# Side-chain changes in a minibinder against a Streptomycetaceae MarR-type protein

A tryptophan on one of the target's helices was the most distinctive residue of the site, with several binder side chains gathered around its indole ring. The target was an HTH marR-type domain-containing protein from Streptomycetaceae, and the binder was a helical minibinder of 63 residues. All structures were computed, and each effect reported here rests on a model's score for the predicted interface, not on measurement.

Target sequence: MATPDHPPAAPAAPAESPRAEERIAADLAAVVSLLMRRMRAASSQGALTPSQRAVVGRLYTEGPTTTAALARAELVRPQSMRMILSALEEQALVERAPHPTDGRQVVFSVTEWGRQAIASVRQAKQSWLLDAIDTRLDAAERRTLAEATELLKRLVQE

Starting binder sequence: GEEDLEEIYEQAKRRIEEFRGGPASEQGEKFIRALLKLVKKRNLTPEEAIEKFDNTIKSLSGL

In the starting model, the binder's second and third helices met at target Trp113. The second also ran along target Gln116 to Gln123, while the end of the third lay between that helix and the target loop containing Leu48. Each mutant was made from, and compared with, the best design up to that point, called the working design.

## 1. Positions 20 and 31

Changing binder Arg20 to Asp and Phe31 to Ile left the score about level. Arg20, in a loop, had hydrogen-bonded to target Gln123, whereas the shorter Asp only grazed Ala124. In the second helix, Ile31 retained the phenylalanine's contacts with target Trp113, Gln116 and Ala117 but missed Ser120. Binder Gln27 gained a hydrogen bond to Ser120, perhaps offsetting some losses. Neither change was kept.

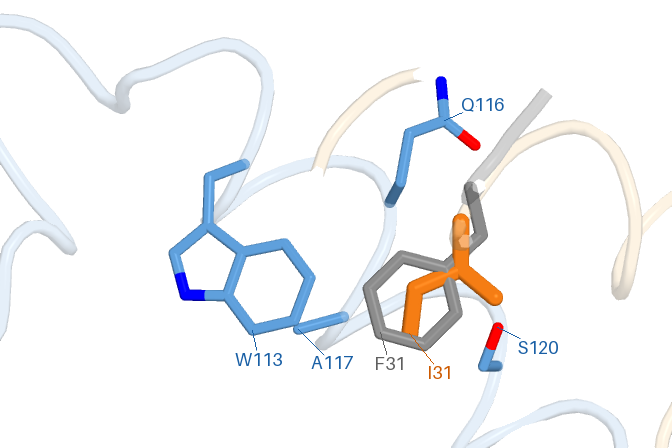
Phe31 to Ile beside target Trp113, Gln116, Ala117 and Ser120, with the old side chain gray, the new one orange and target residues blue. The close-ups each come from a single predicted structure, whose polar contacts are dashed; the text follows the consensus of the predictions, so the two can differ.

## 2. Position 60

Binder Leu60 to Thr weakened the modelled interaction. From the third helix, leucine had reached a hydrophobic patch formed by target Leu93, Ala117, Ile118 and Val121. Threonine met only Ala117 and Ile118, suggesting that it was too short and polar to fill the space. Leu60 stayed.

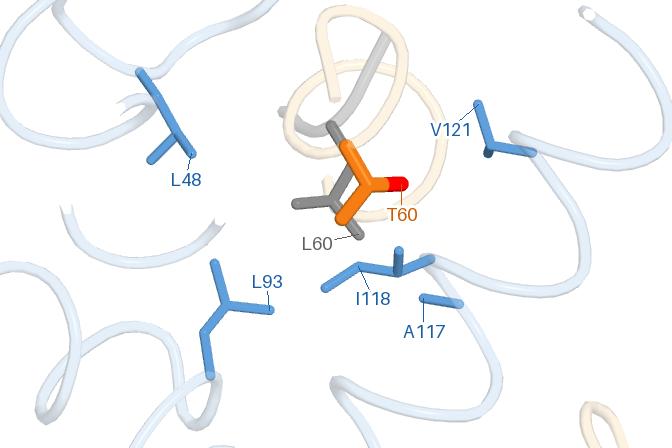
Leu60 to Thr among target Leu48, Leu93, Ala117, Ile118 and Val121.

## 3. Positions 28 and 63

With binder Gly28 changed to Asn and Leu63 to Ile, predicted affinity was higher. Gly28, in the second helix, had no steady target contact, and Asn brushed Ser120 and Gln123. At the C-terminus, Ile63 kept the leucine's contact with target Ile118 and its backbone hydrogen bond to Lys125, but lost Arg53 and Val56. These contacts did not explain the gain, although replacing glycine can steady a helix. This mutant became the working design.

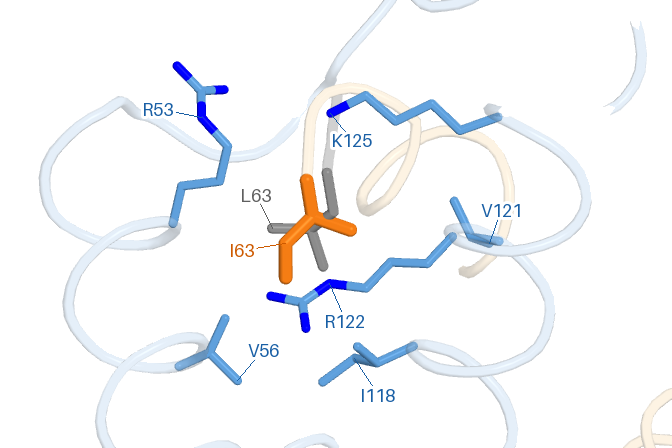
Leu63 to Ile near target Arg53, Val56, Ile118 and Lys125.

## 4. Positions 28 and 52

The mutant carrying binder Asn28 to His and Lys52 to Thr was inferior by the score. His28 lacked even the asparagine's light contact with target Ser120 and Gln123. In the third helix, Lys52 had hydrogen-bonded to the backbone of target Gln91, while the shorter Thr rested against Trp113. Either loss could have mattered, and both changes were dropped.

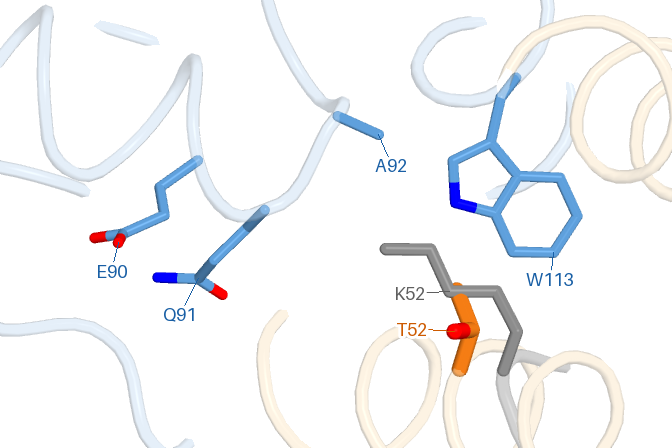
Lys52 to Thr with target Glu90, Gln91, Ala92 and Trp113.

## 5. Positions 38 and 57

Binder Leu38 to Phe, together with Ile57 to Arg, made no appreciable difference to predicted affinity. Phe38, in the second helix, preserved the contact with target Trp113 and added Ala92. In the third helix, Ile57 had lain against target Val121, which Arg scarcely reached. Binder Phe53 also lost contact with Trp113, so gains and losses may have cancelled. The working design was unchanged.

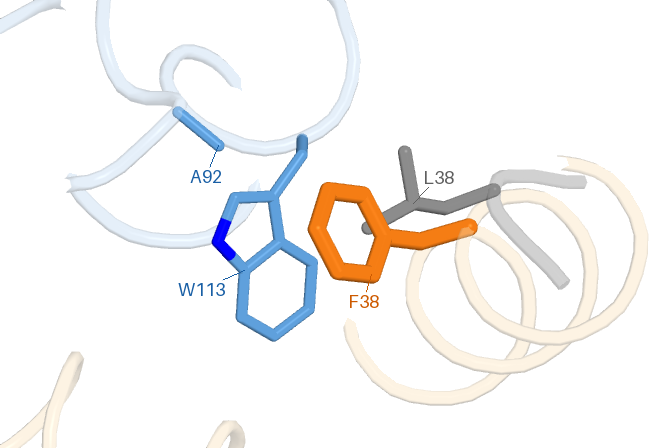
Leu38 to Phe next to target Ala92 and Trp113.

## 6. Position 63

Returning binder Ile63 to Leu was expected to hurt binding. Leucine touched target Arg53 as well as Ile118, but the backbone hydrogen bond to Lys125 disappeared, and binder Leu60 lost Val121. Because Asn28 remained, the comparison showed a preference for isoleucine itself. Its branching close to the backbone may have helped position the tail, and it was retained.

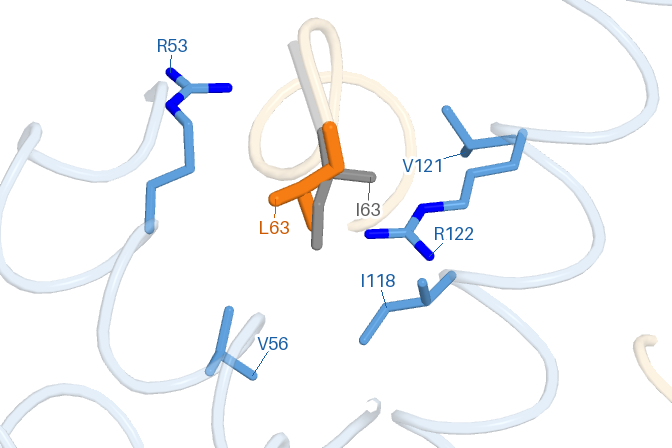
Ile63 to Leu near target Arg53, Val56, Ile118 and Val121.

## 7. Positions 19 and 27

The modelled interaction became weaker when binder Phe19 was changed to Tyr and Gln27 to Ser. The loop residue Phe19 had leaned on target Ala124, but Tyr found no steady partner. Gln27, in the second helix, had hydrogen-bonded to both the backbone and side chain of target Gln116 while lying along Ala119, Ser120 and Gln123. Serine contacted and hydrogen-bonded to Gln123 alone. New bonds from binder Arg20 and Asn28 to Ser120 apparently did not compensate, and the pair was discarded.

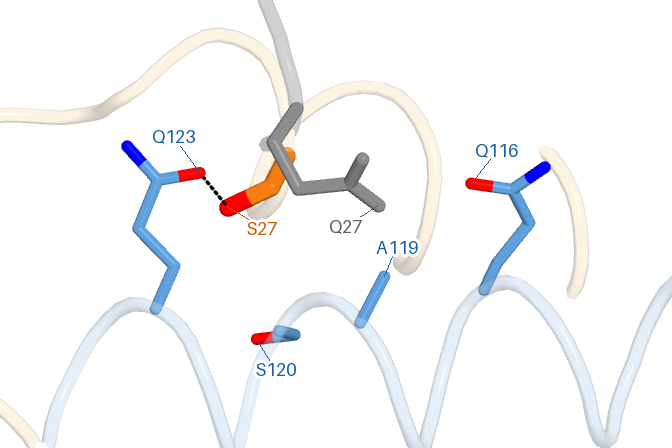
Gln27 to Ser facing target Gln116, Ala119, Ser120 and Gln123.

## 8. Position 27

On its own, binder Gln27 to Ser also lowered predicted affinity. Serine made only glancing contact with target Gln116 and Gln123, and both hydrogen bonds to Gln116 were gone. Glutamine's length and its amide, which can both donate and accept hydrogen bonds, probably suited this polar stretch of helix. Gln27 was kept.

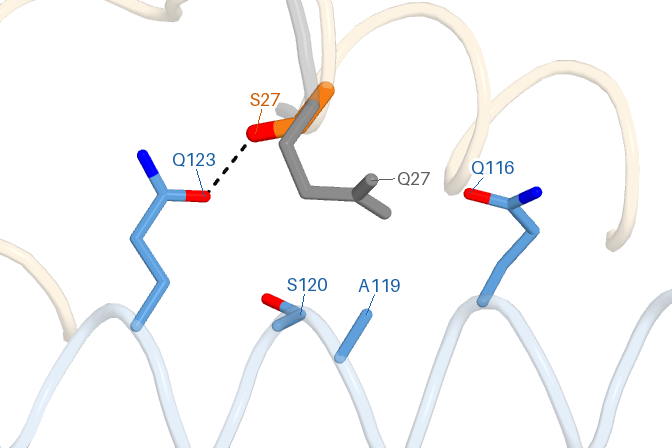
The single change Gln27 to Ser beside target Gln116, Ala119, Ser120 and Gln123.

## 9. Positions 27 and 35

Binder Gln27 to His, combined with Leu35 to Phe, was far inferior by the score. The model could not place this mutant reliably, so no new contacts could be read. Both changes put rings into the second helix, one replacing the amide bonded to target Gln116 and the other a leucine against Trp113. This mutant alone could not separate their effects, and neither was adopted.

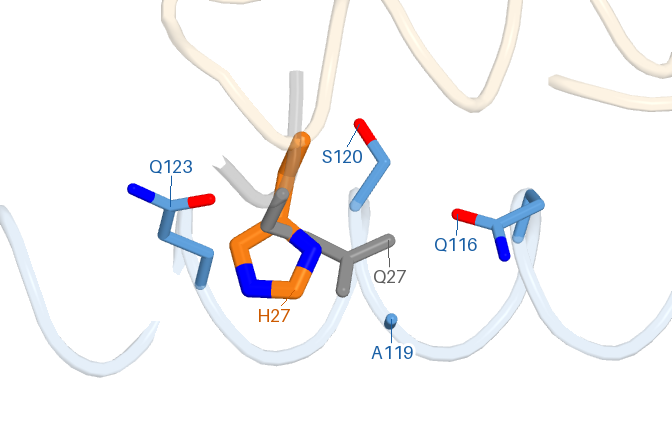
Gln27 to His with target Gln116, Ala119, Ser120 and Gln123.

## 10. Position 60

Predicted affinity fell sharply with binder Leu60 to Pro, and no dependable binding geometry emerged. Proline lacks both the leucine's reach into the patch around target Ile118 and Val121 and a backbone NH. It may therefore have emptied the patch and distorted the end of the third helix. Leucine remained.

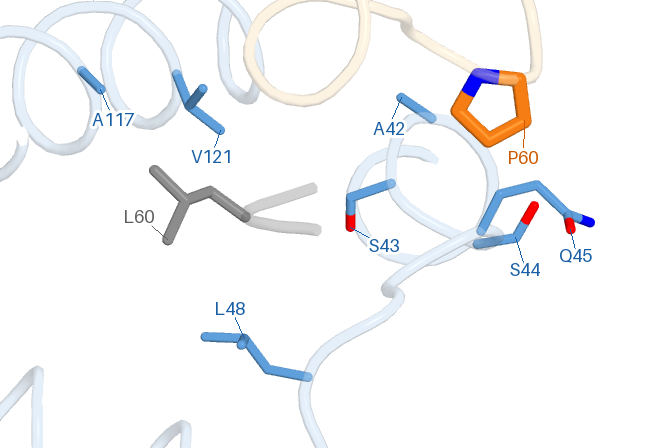
Leu60 to Pro, laid onto the earlier design's pose, near target Ser43, Ser44, Leu48, Ala117 and Val121.

## 11. Positions 53 and 58

Two changes in the binder's third helix, Phe53 to Ala and Lys58 to Asn, gave a weaker modelled interaction. Phe53 had pressed against target Trp113, which alanine hardly reached. The main-chain hydrogen bond at position 58 moved from target Ala47 to Gly46, and binder Leu60 lost Val121. Removing the ring may have loosened the hydrophobic cluster, but its effect was not isolated. The mutant was set aside.

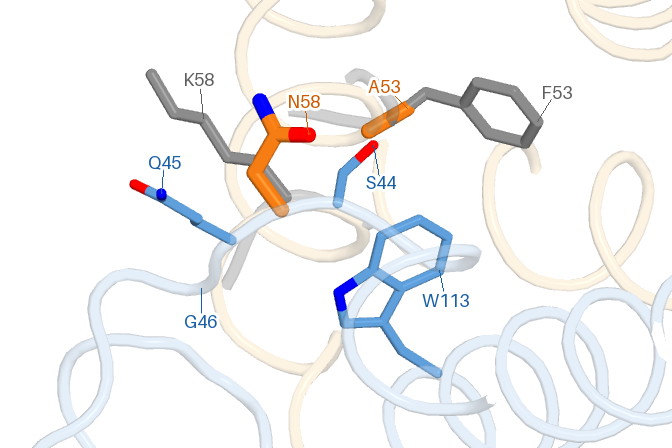
Lys58 to Asn and Phe53 to Ala with target Ser44, Gln45, Gly46 and Trp113.

## 12. Positions 35 and 60

Changing binder Leu35 to His and Leu60 to Met was expected to hurt. His35 stayed against target Trp113 and added a hydrogen bond to it, while Met60 covered the leucine's whole patch plus Leu48. However, binder Thr56 lost its own hydrogen bond to Trp113, and Phe53 lost contact with the ring. A polar imidazole may have disturbed this cluster, though a cost from methionine could not be excluded. Both leucines were retained.

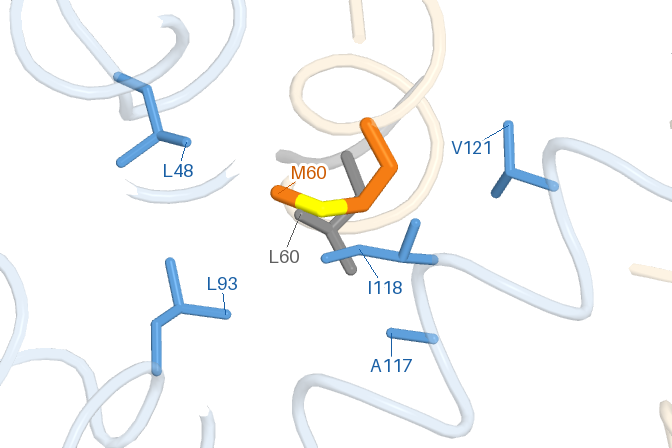
Leu60 to Met among target Leu48, Leu93, Ala117, Ile118 and Val121.

## 13. Position 38

Binder Leu38 to Ile strengthened the modelled interaction. Both isomers contacted target Trp113, so the local contacts offered no clear explanation. Elsewhere, binder Asn28 and the backbone of Gln27 gained hydrogen bonds to target Ser120, and Lys52 moved from Gln91 to Trp113, while Phe53 lost contact with that ring. The altered branching may have reseated the second helix. Ile38 joined the working design.

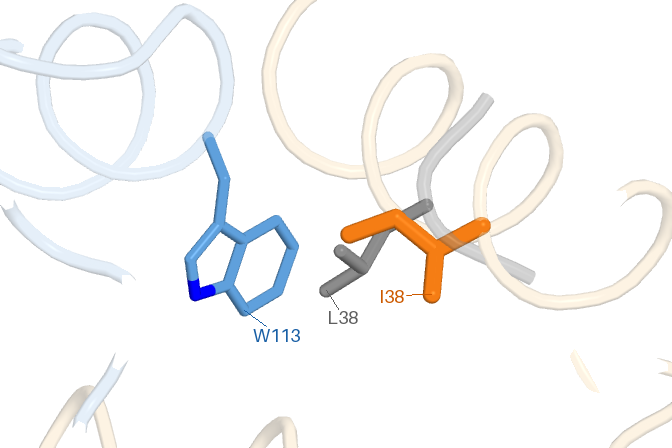
Leu38 to Ile against target Trp113.

## 14. Positions 16 and 63

Predicted affinity was lower for binder Ile16 to Val with Ile63 to Leu. Neither residue at position 16, in the first helix, had a steady target contact. Leu63 matched the isoleucine's contacts in this design, touching target Arg53 and Ile118 and keeping the backbone bond to Lys125. Binder Asn28 lost its bond to Ser120. The result agreed with mutant 6 but suggested that the Lys125 bond did not account for the isoleucine preference. Both changes were rejected.

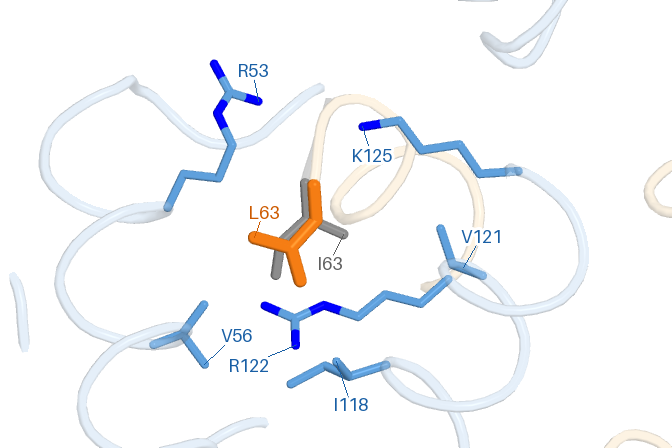
Ile63 to Leu with target Arg53, Val56, Ile118 and Lys125.

## 15. Position 35

Binder Leu35 to Phe alone made the modelled interaction much weaker, leaving no trustworthy arrangement of the complex. Leucine had sat against target Trp113, where a phenyl ring was probably too bulky. This change could have sufficed to explain mutant 9, so the effect of His27 remained unknown. Leu35 was kept.

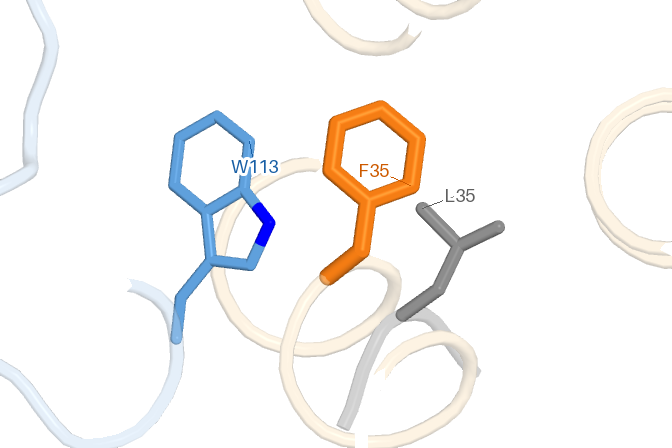
Leu35 to Phe next to target Trp113.

## 16. Positions 57 and 59

The mutant with binder Ile57 to Leu and Ser59 to Leu, both in the third helix, was superior by the score. Ile57 had no steady contact in the working design, and Leu just reached target Val121. Leu59 gave up the serine's hydrogen bonds to target Gln91 and the Gly46 backbone, but kept the main-chain bond to Leu48 and nestled against Leu48 and Gln91. Added nonpolar burial may have outweighed the lost bonds, although neither change was tested alone. Both were carried forward.

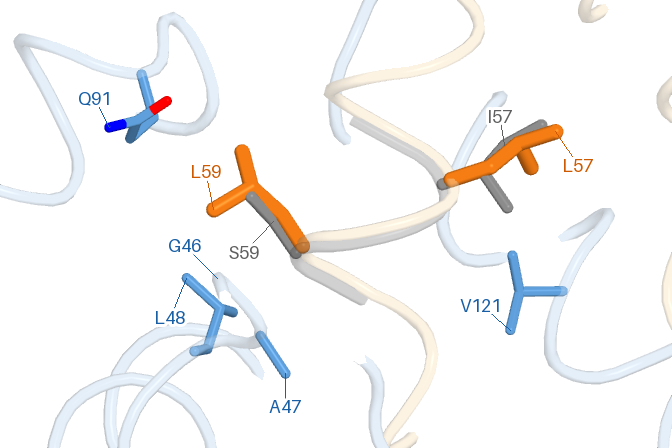
Ser59 to Leu and Ile57 to Leu near target Gly46, Ala47, Leu48, Gln91 and Val121.

## 17. Position 59

Binder Leu59 to Asp greatly reduced predicted affinity. Aspartate lay along target Gly46, Ala47 and Leu48 and hydrogen-bonded to the Ala47 backbone, but lost the main-chain bond to Leu48 and the contact with Gln91. Binder Leu60 also lost Val121. Since neutral serine had been accommodated, the likely problem was a negative charge in a largely nonpolar setting. Leu59 stayed.

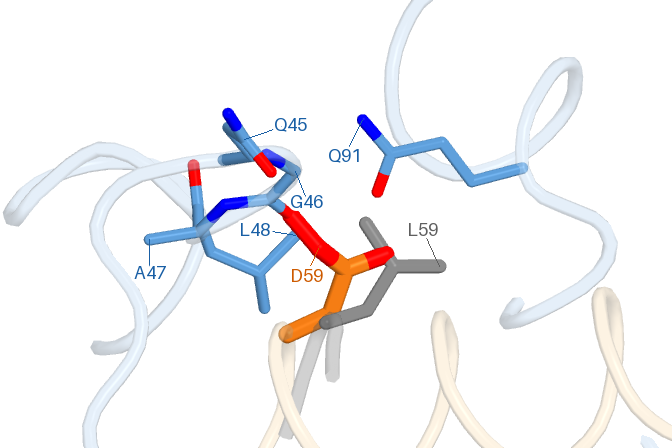
Leu59 to Asp beside target Gln45, Gly46, Ala47, Leu48 and Gln91.

## The resulting design

Mutant 16 was the best design overall, far superior to the start by the score and with a confidently predicted interface. It carried Gly28 to Asn, Leu38 to Ile, Ile57 to Leu, Ser59 to Leu and Leu63 to Ile.

Final binder sequence: GEEDLEEIYEQAKRRIEEFRGGPASEQNEKFIRALLKIVKKRNLTPEEAIEKFDNTLKLLSGI

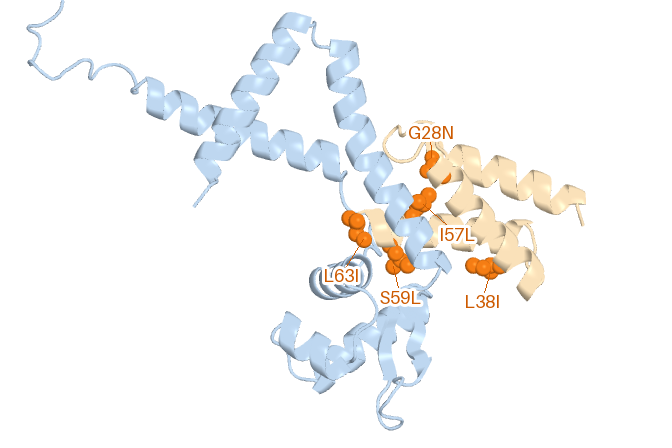
The final complex, with the target pale blue, the binder pale orange and side chains that differ from the start as orange spheres.

## What the predictions favored

The predictions favored a close-fitting, mostly nonpolar enclosure for target Trp113, built from binder Phe31, Ala34, Leu35, Ile38 and Phe53, with a hydrogen bond from Thr56. They also favored leucine at binder position 60 against target Ala117, Ile118 and Val121, and an uncharged residue at 59 with its main chain bonded to target Leu48. Leucine served best there, in combination with Leu57. On the polar flank, binder Gln27 supplied a long amide for target Gln116, and Asn28 bonded to Ser120. Isoleucine was preferred to leucine at binder positions 38 and 63, for reasons the contacts left unclear.

The changes most clearly to avoid in the binder were Phe at 35, Pro at 60 and Asp at 59, followed by short polar residues such as Ser at 27 and Thr at 60.